A tryptophan on a helix of the target, a DUF1033 family protein from Jeotgalibacillus, marked the binding site, with acidic loops and a strand rich in lysine and arginine nearby. The binder was a 126-residue nanobody.

Target: MWRIVQLKSDAEPWWFLDGWESDIVKEWTFETKKDSFTFYKELMEEQLLKYEKVRVKRGTQSAFWNADEFFFCDDCDEDLQVYHGFILFQQQMPFTKNHMTDDEKRFFDSIFTQQKEA

Starting design: EVQLVESGGGLVQPGGSLRLSCAASGRTYRIRVMAWYRQAPGKGRELVAGISASGRTIYADSVKGRFTISRDNAKNTLYLQMNSLRPEDTAVYYCAARVVSSEDLVIDEDDDFDYWGQGTLVTVSS

Predicted structure:
Amino acid sequence: MWRIVQLKSDAEPWWFLDGWESDIVKEWTFETKKDSFTFYKELMEEQLLKYEKVRVKRGTQSAFWNADEFFFCDDCDEDLQVYHGFILFQQQMPFTKNHMTDDEKRFFDSIFTQQKEA
Amino acid sequence: EVQLVESGGGLVQPGGSLRLSCAASGRTYRIRVMAWYRQAPGKGRELVAGISASGRTIYADSVKGRFTISRDNAKNTLYLQMNSLRPEDTAVYYCAARVVSSEDLVIDEDDDFDYWGQGTLVTVSS
């Protein structure tokens, strides 16, 4: 079982802070690794068209944002950056570079090698 | 730029308590995630606890139920309340902060924090 989750949060997705599952806004499931990789690439390419800024950790954990998108935090009385996060799971574990073959590393690295048009 | 200064370390007996503080200064409005790390002699740094700007937390298993992380955004200060201290908690404790990136693209493997303090020593010994 392969799964991609999309999160909306005031923190990047790779922190896995307490209650992070409540931030999931979309979820996709796949029976095969190949289908999940293809979808992830297309999904990332779509996000690169929507957002100016991106940070990627461990090949497959990404956070996208625009500086002018934030929300007011009542409890902290301040505006917080909205992050749109994405994580790829194999079963219940994040699938990251240390689980990849060299070909897989090249596949995921290539998604972000072209610079975003200004 | 952000500067982080830890305080509150010291010598304490097993079972005792300490409260660490980390004062943040400079462009603190950029800070989003803060954390405490610790490093015992001869070992690598390990995460103790983390907290987001909205107050959501994560704890290392070894400290759950004993340590409480908190932050006061108005004072730009991060806290660590350490209770039921054990000799294995002896370490230099570091404050760390993650800021909103100004760069359009950042790709990294393990670089989770942008700024670090100089550390404060906690010794738990009879």

All structures and outcomes were computed, by comparing predicted interfaces, rather than measured. Numbering runs sequentially along each chain and follows no antibody scheme.

At the start, the binder's V33, R98, D112 and F113 surrounded that tryptophan, target W15. CDR2 met the acidic loops, while CDR3 paired its backbone with the strand at target V54 and V56. Each mutant was made from the best design so far and compared with it, and only improvements were carried forward.

The first mutant was D112T, in CDR3. Predicted verdict: a large loss. Threonine still lay against target W15, but it could not replace the aspartate's salt bridges to target K57 and R58. A negative charge beside this basic pair therefore appeared important.

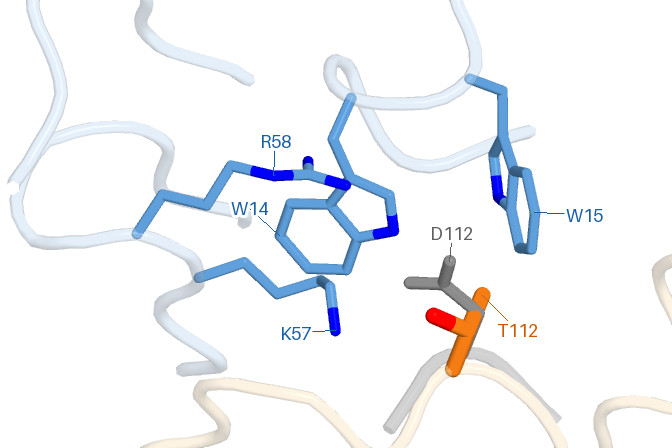
D112T beside target W15, K57 and R58, with the old side chain gray, the new one orange and target residues blue. Throughout, dashed lines are the polar contacts of just the one model drawn; the text goes by what most predictions agree on, which may be fewer bonds.

Next came the D108Y, D112Q mutant; the computed verdict was strongly detrimental. The two aspartates had formed salt bridges with target R55, K57 and R58. The mutant could not be placed reliably on the target, so lost charge pairing was a likely cause that no new contacts could confirm.

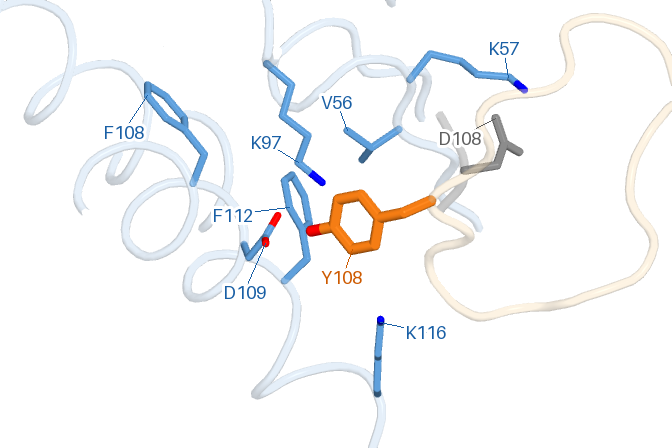
D108Y with target V56, K57 and K97.

V33F in CDR1 with V100F in CDR3 had little effect on predicted binding. F33 reached target L17 as well as W15, while F100 only grazed target Q81. Elsewhere, binder S101 left target W65 and binder N73 lost its hydrogen bond to target E78, perhaps offsetting the added packing.

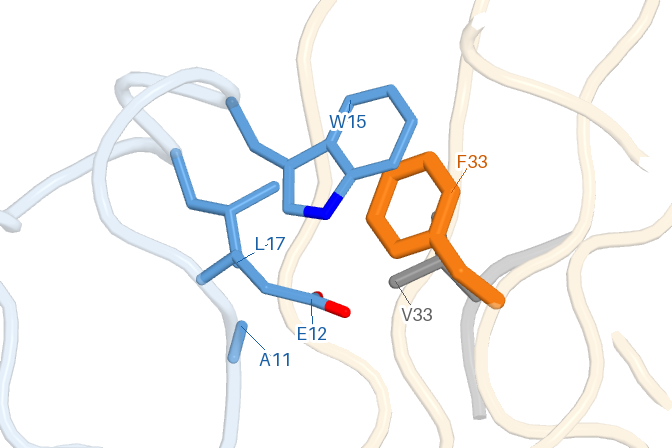
V33F near target E12, W15 and L17.

It seemed that S52I in CDR2 with E109I in CDR3 left modelled affinity lower. I52 rested on target L17, and I109 traded a salt bridge with target K97 for packing against target W14, R55 and V56. Binder R56 gained a salt bridge to target D10 but lost its hydrogen bonds to the backbone of target D18 and G19. The new packing apparently did not repay the polar losses, though neither mutation could be blamed alone.

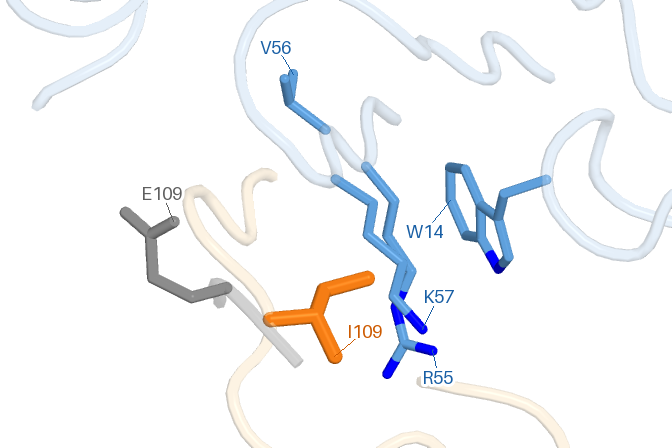
E109I near target W14, R55 and V56, with the old binder laid onto the new pose.

V106T and F113V were tried together in CDR3. Predicted verdict: neutral. Threonine, branched like valine, preserved the backbone pairing with target V54 and V56 and the packing against target R55. V113 fell short of target W15, suggesting that the phenylalanine ring was dispensable.

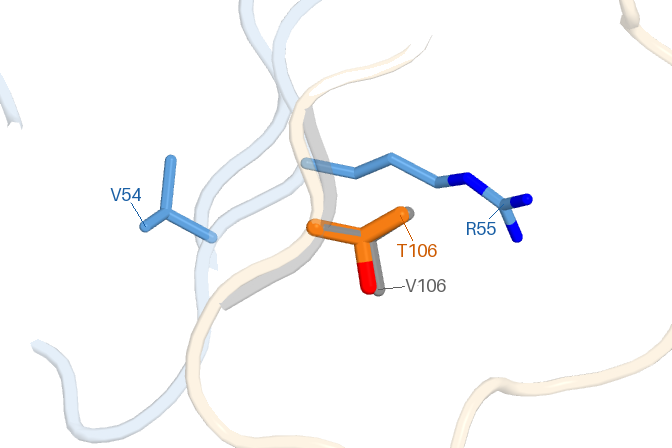
V106T beside target V54 and R55.

For the S54N, R56G mutant in CDR2, the computed verdict was detrimental. N54 still hydrogen-bonded to target D10, although the backbone bond was gone. R56 had lain against target L17, bonded to the backbone of target D18 and G19, and paired with target D23, whereas glycine merely brushed L17. Removing the arginine was the likelier cause, but it was not tested alone.

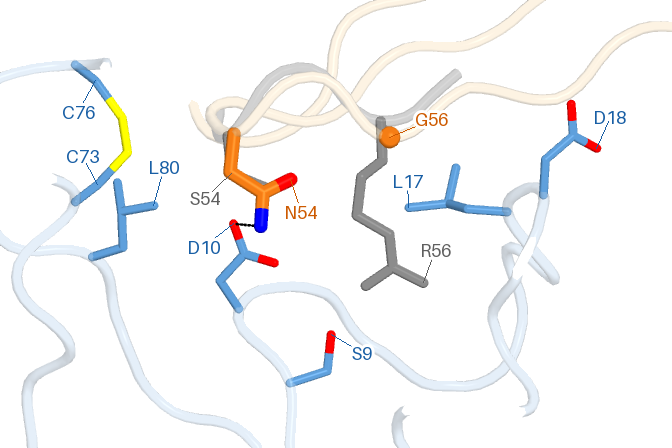
S54N and R56G near target D10, L17 and D18.

R32N, in CDR1, improved predicted binding and was carried forward. The arginine had only skimmed target D79, Q81 and Y83. The shorter asparagine hydrogen-bonded to target E12, and binder S52 gained a bond to target D10. A compact polar group seemed to fit this acidic loop better than a long side chain without a firm partner.

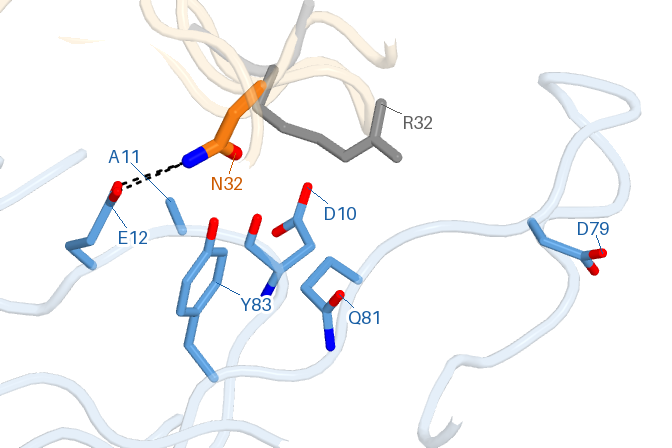
R32N among target D10, E12, D79, Q81 and Y83.

R98W with S102Y, both in CDR3, appeared to leave expected affinity where it was. Tryptophan kept the contact with target W15 and removed a positive charge from beside target R55 and K57, but gave up a salt bridge to target E12. Y102 retained the backbone bond to target K53. Hydrogen bonds to target D10 and K57 were lost elsewhere, so relief from repulsion may have been cancelled out.

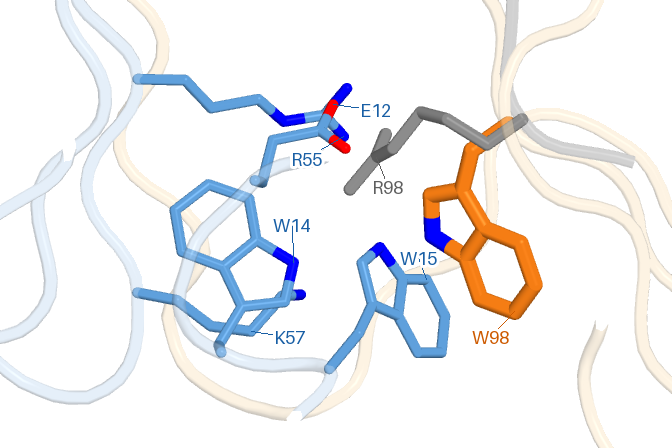
R98W among target E12, W15, R55 and K57.

A53R in CDR2 was combined with S102D in CDR3. Predicted verdict: a gain, and both were kept. Alanine had touched only target L80, while arginine also lay along target E78 and formed a salt bridge with it. D102 held the same backbone bond to target K53, whose charge may have suited an acid. Binder N32 shifted from target E12 to the backbone of target D10. The new salt bridge offered the clearest explanation, although its share was not isolated.

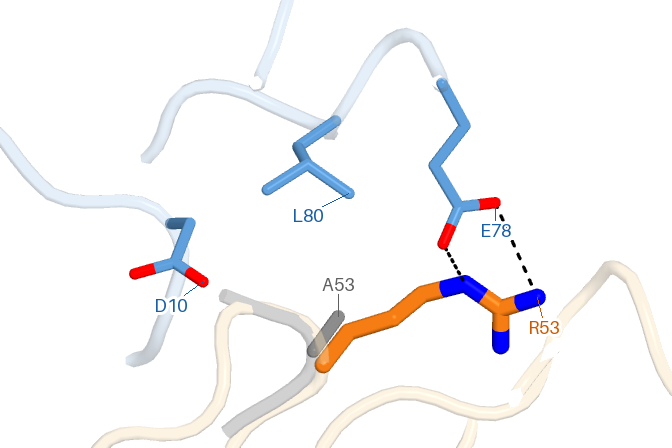
A53R beside target D10, E78 and L80.

The V100I, L105I mutant followed; the computed verdict was inconsequential. In CDR3, I100 kept target Q81 but lost target W65, and I105 sat against target V54 as leucine had. Exchanging similar hydrophobic side chains brought no new partner.

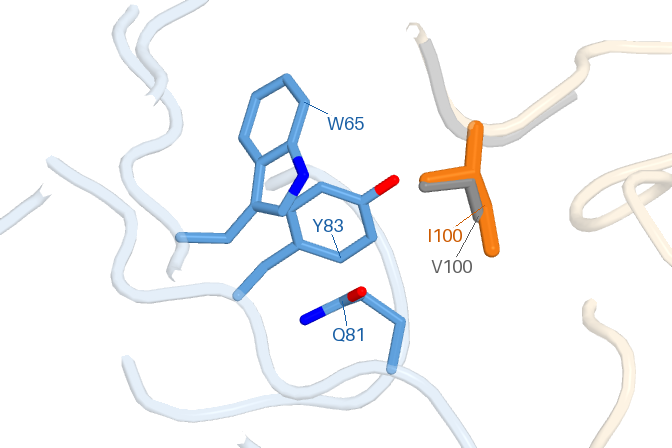
V100I near target W65, Q81 and Y83.

R98Y with F113A, in CDR3, strengthened modelled binding, and both joined the best design so far. Tyrosine lay against target W15 without the arginine's bridge to target E12 or its repulsion from target R55 and K57. A113 made no lasting contact, and binder D112 also left W15. Meanwhile, binder R56 gained a salt bridge to target D10, and binder D108 settled against target K57. Charge removal was probably not the whole explanation, since the mutant carrying W98 had been neutral. The smaller ring, or room freed by alanine, may have helped.

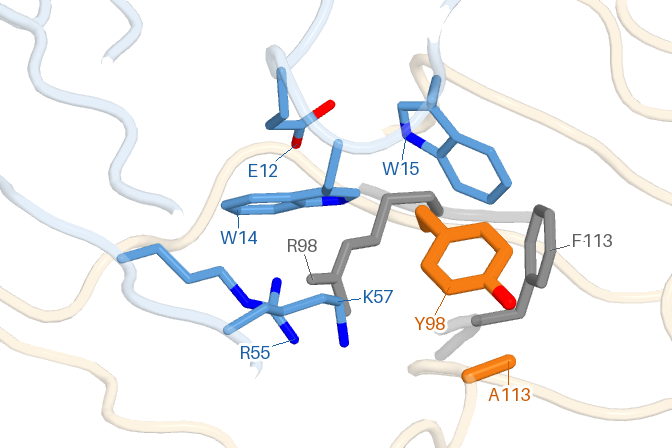
R98Y and F113A around target W15, R55 and K57.

It seemed that L105D with V106E left predicted affinity lower. In this paired stretch of CDR3, D105 largely lost the leucine's packing against target V54. E106 gained a salt bridge to target R55 but lost its backbone bond to target V56. Complementary charge was apparently a poor exchange for packing and strand pairing.

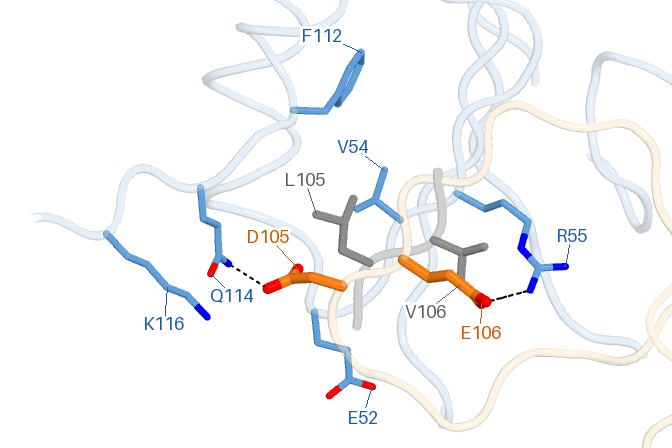
L105D and V106E beside target E52, V54 and R55.

D104P was tried in the same stretch. Computed verdict: neutral. The salt bridge to target K53 disappeared, as did the backbone bond from binder D102 to that lysine. Pairing with target V54 survived, consistent with proline's carbonyl still accepting a hydrogen bond.

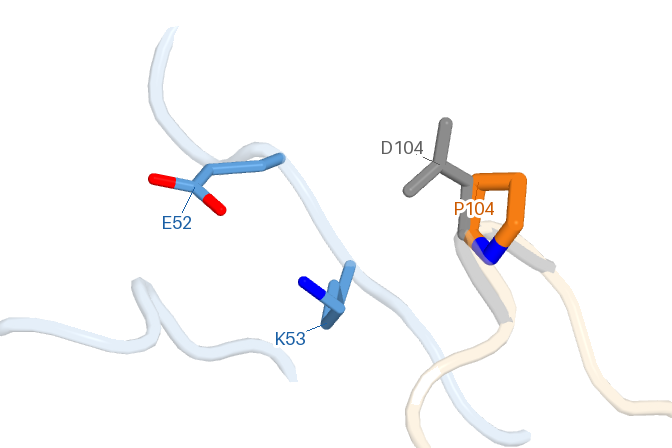
D104P near target E52 and K53.

For the D111E mutant in CDR3, the predicted verdict was inconsequential. Aspartate had no stable partner, whereas the longer glutamate formed a salt bridge with target R58. The contacts did not explain why this brought no benefit.

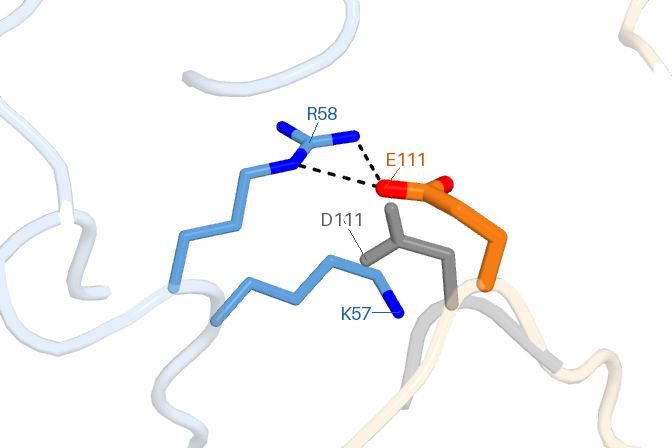
D111E beside target K57 and R58.

D104R had no appreciable effect on computed binding. Like proline, arginine lost the salt bridge and the neighbouring backbone bond to target K53 while staying paired with target V54. Tolerance of a reversed charge suggested that this position worked mainly through its backbone.

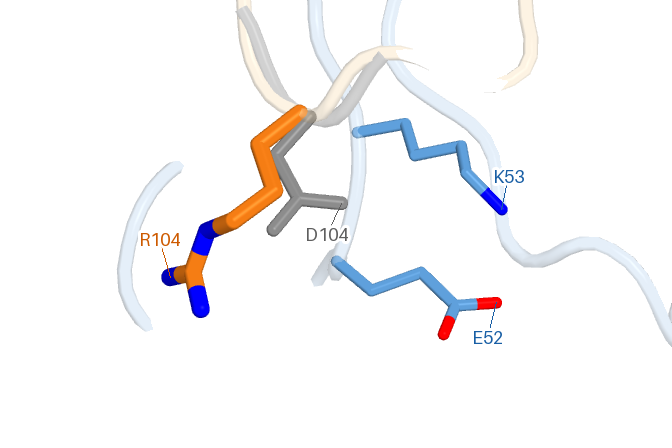
D104R near target E52 and K53.

T57V in CDR2 with S101K in CDR3 seemed to leave modelled affinity unchanged. V57 preserved the backbone bond to target D18, which needed no hydroxyl. K101 kept target W65 and also reached target R55, where like charge may have offset the extra packing.

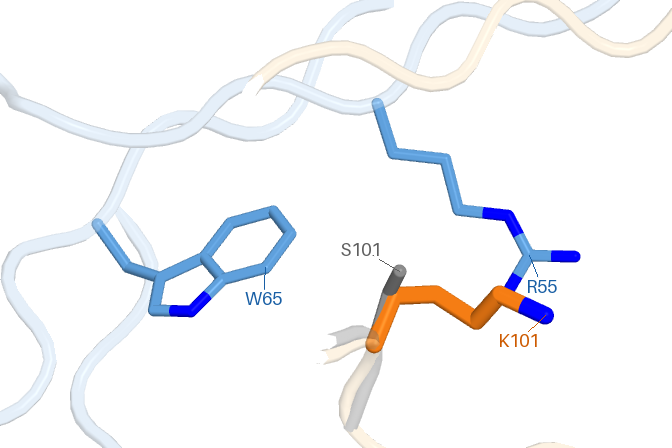
S101K beside target R55 and W65.

The best design overall carried R32N, A53R, R98Y, S102D and F113A. It was predicted to bind far better than the start, with a confidently modelled interface.

Final design: EVQLVESGGGLVQPGGSLRLSCAASGRTYRINVMAWYRQAPGKGRELVAGISRSGRTIYADSVKGRFTISRDNAKNTLYLQMNSLRPEDTAVYYCAAYVVSDEDLVIDEDDDADYWGQGTLVTVSS

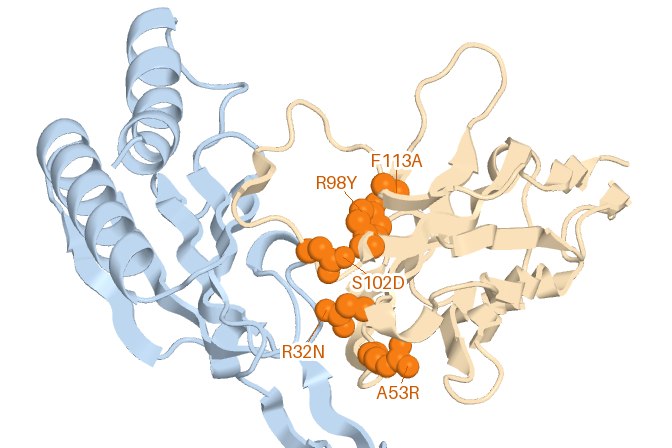
The final complex, with the target pale blue, the binder pale orange and side chains that differ from the start as orange spheres.

The predictions favored a binder that matched each part of this site. Along the basic strand, they favored aspartate at binder 112 and probably at 108, hydrophobic packing at 105, a branched, uncharged residue at 106, and intact backbone pairing with target V54 and V56. Around target W15, they favored tyrosine at binder 98 together with alanine at 113, and accepted valine or phenylalanine at 33. Toward the acidic loops, they favored asparagine at binder 32 and arginine at 56 and 53, the latter tested only alongside D102.

Binder positions 57, 100, 101, 104 and 111 tolerated the replacements tried. The changes to avoid, on these predictions, were neutralizing binder D112, stripping the side chain from R56, putting isoleucines at 52 and 109 together, and placing acids at both 105 and 106.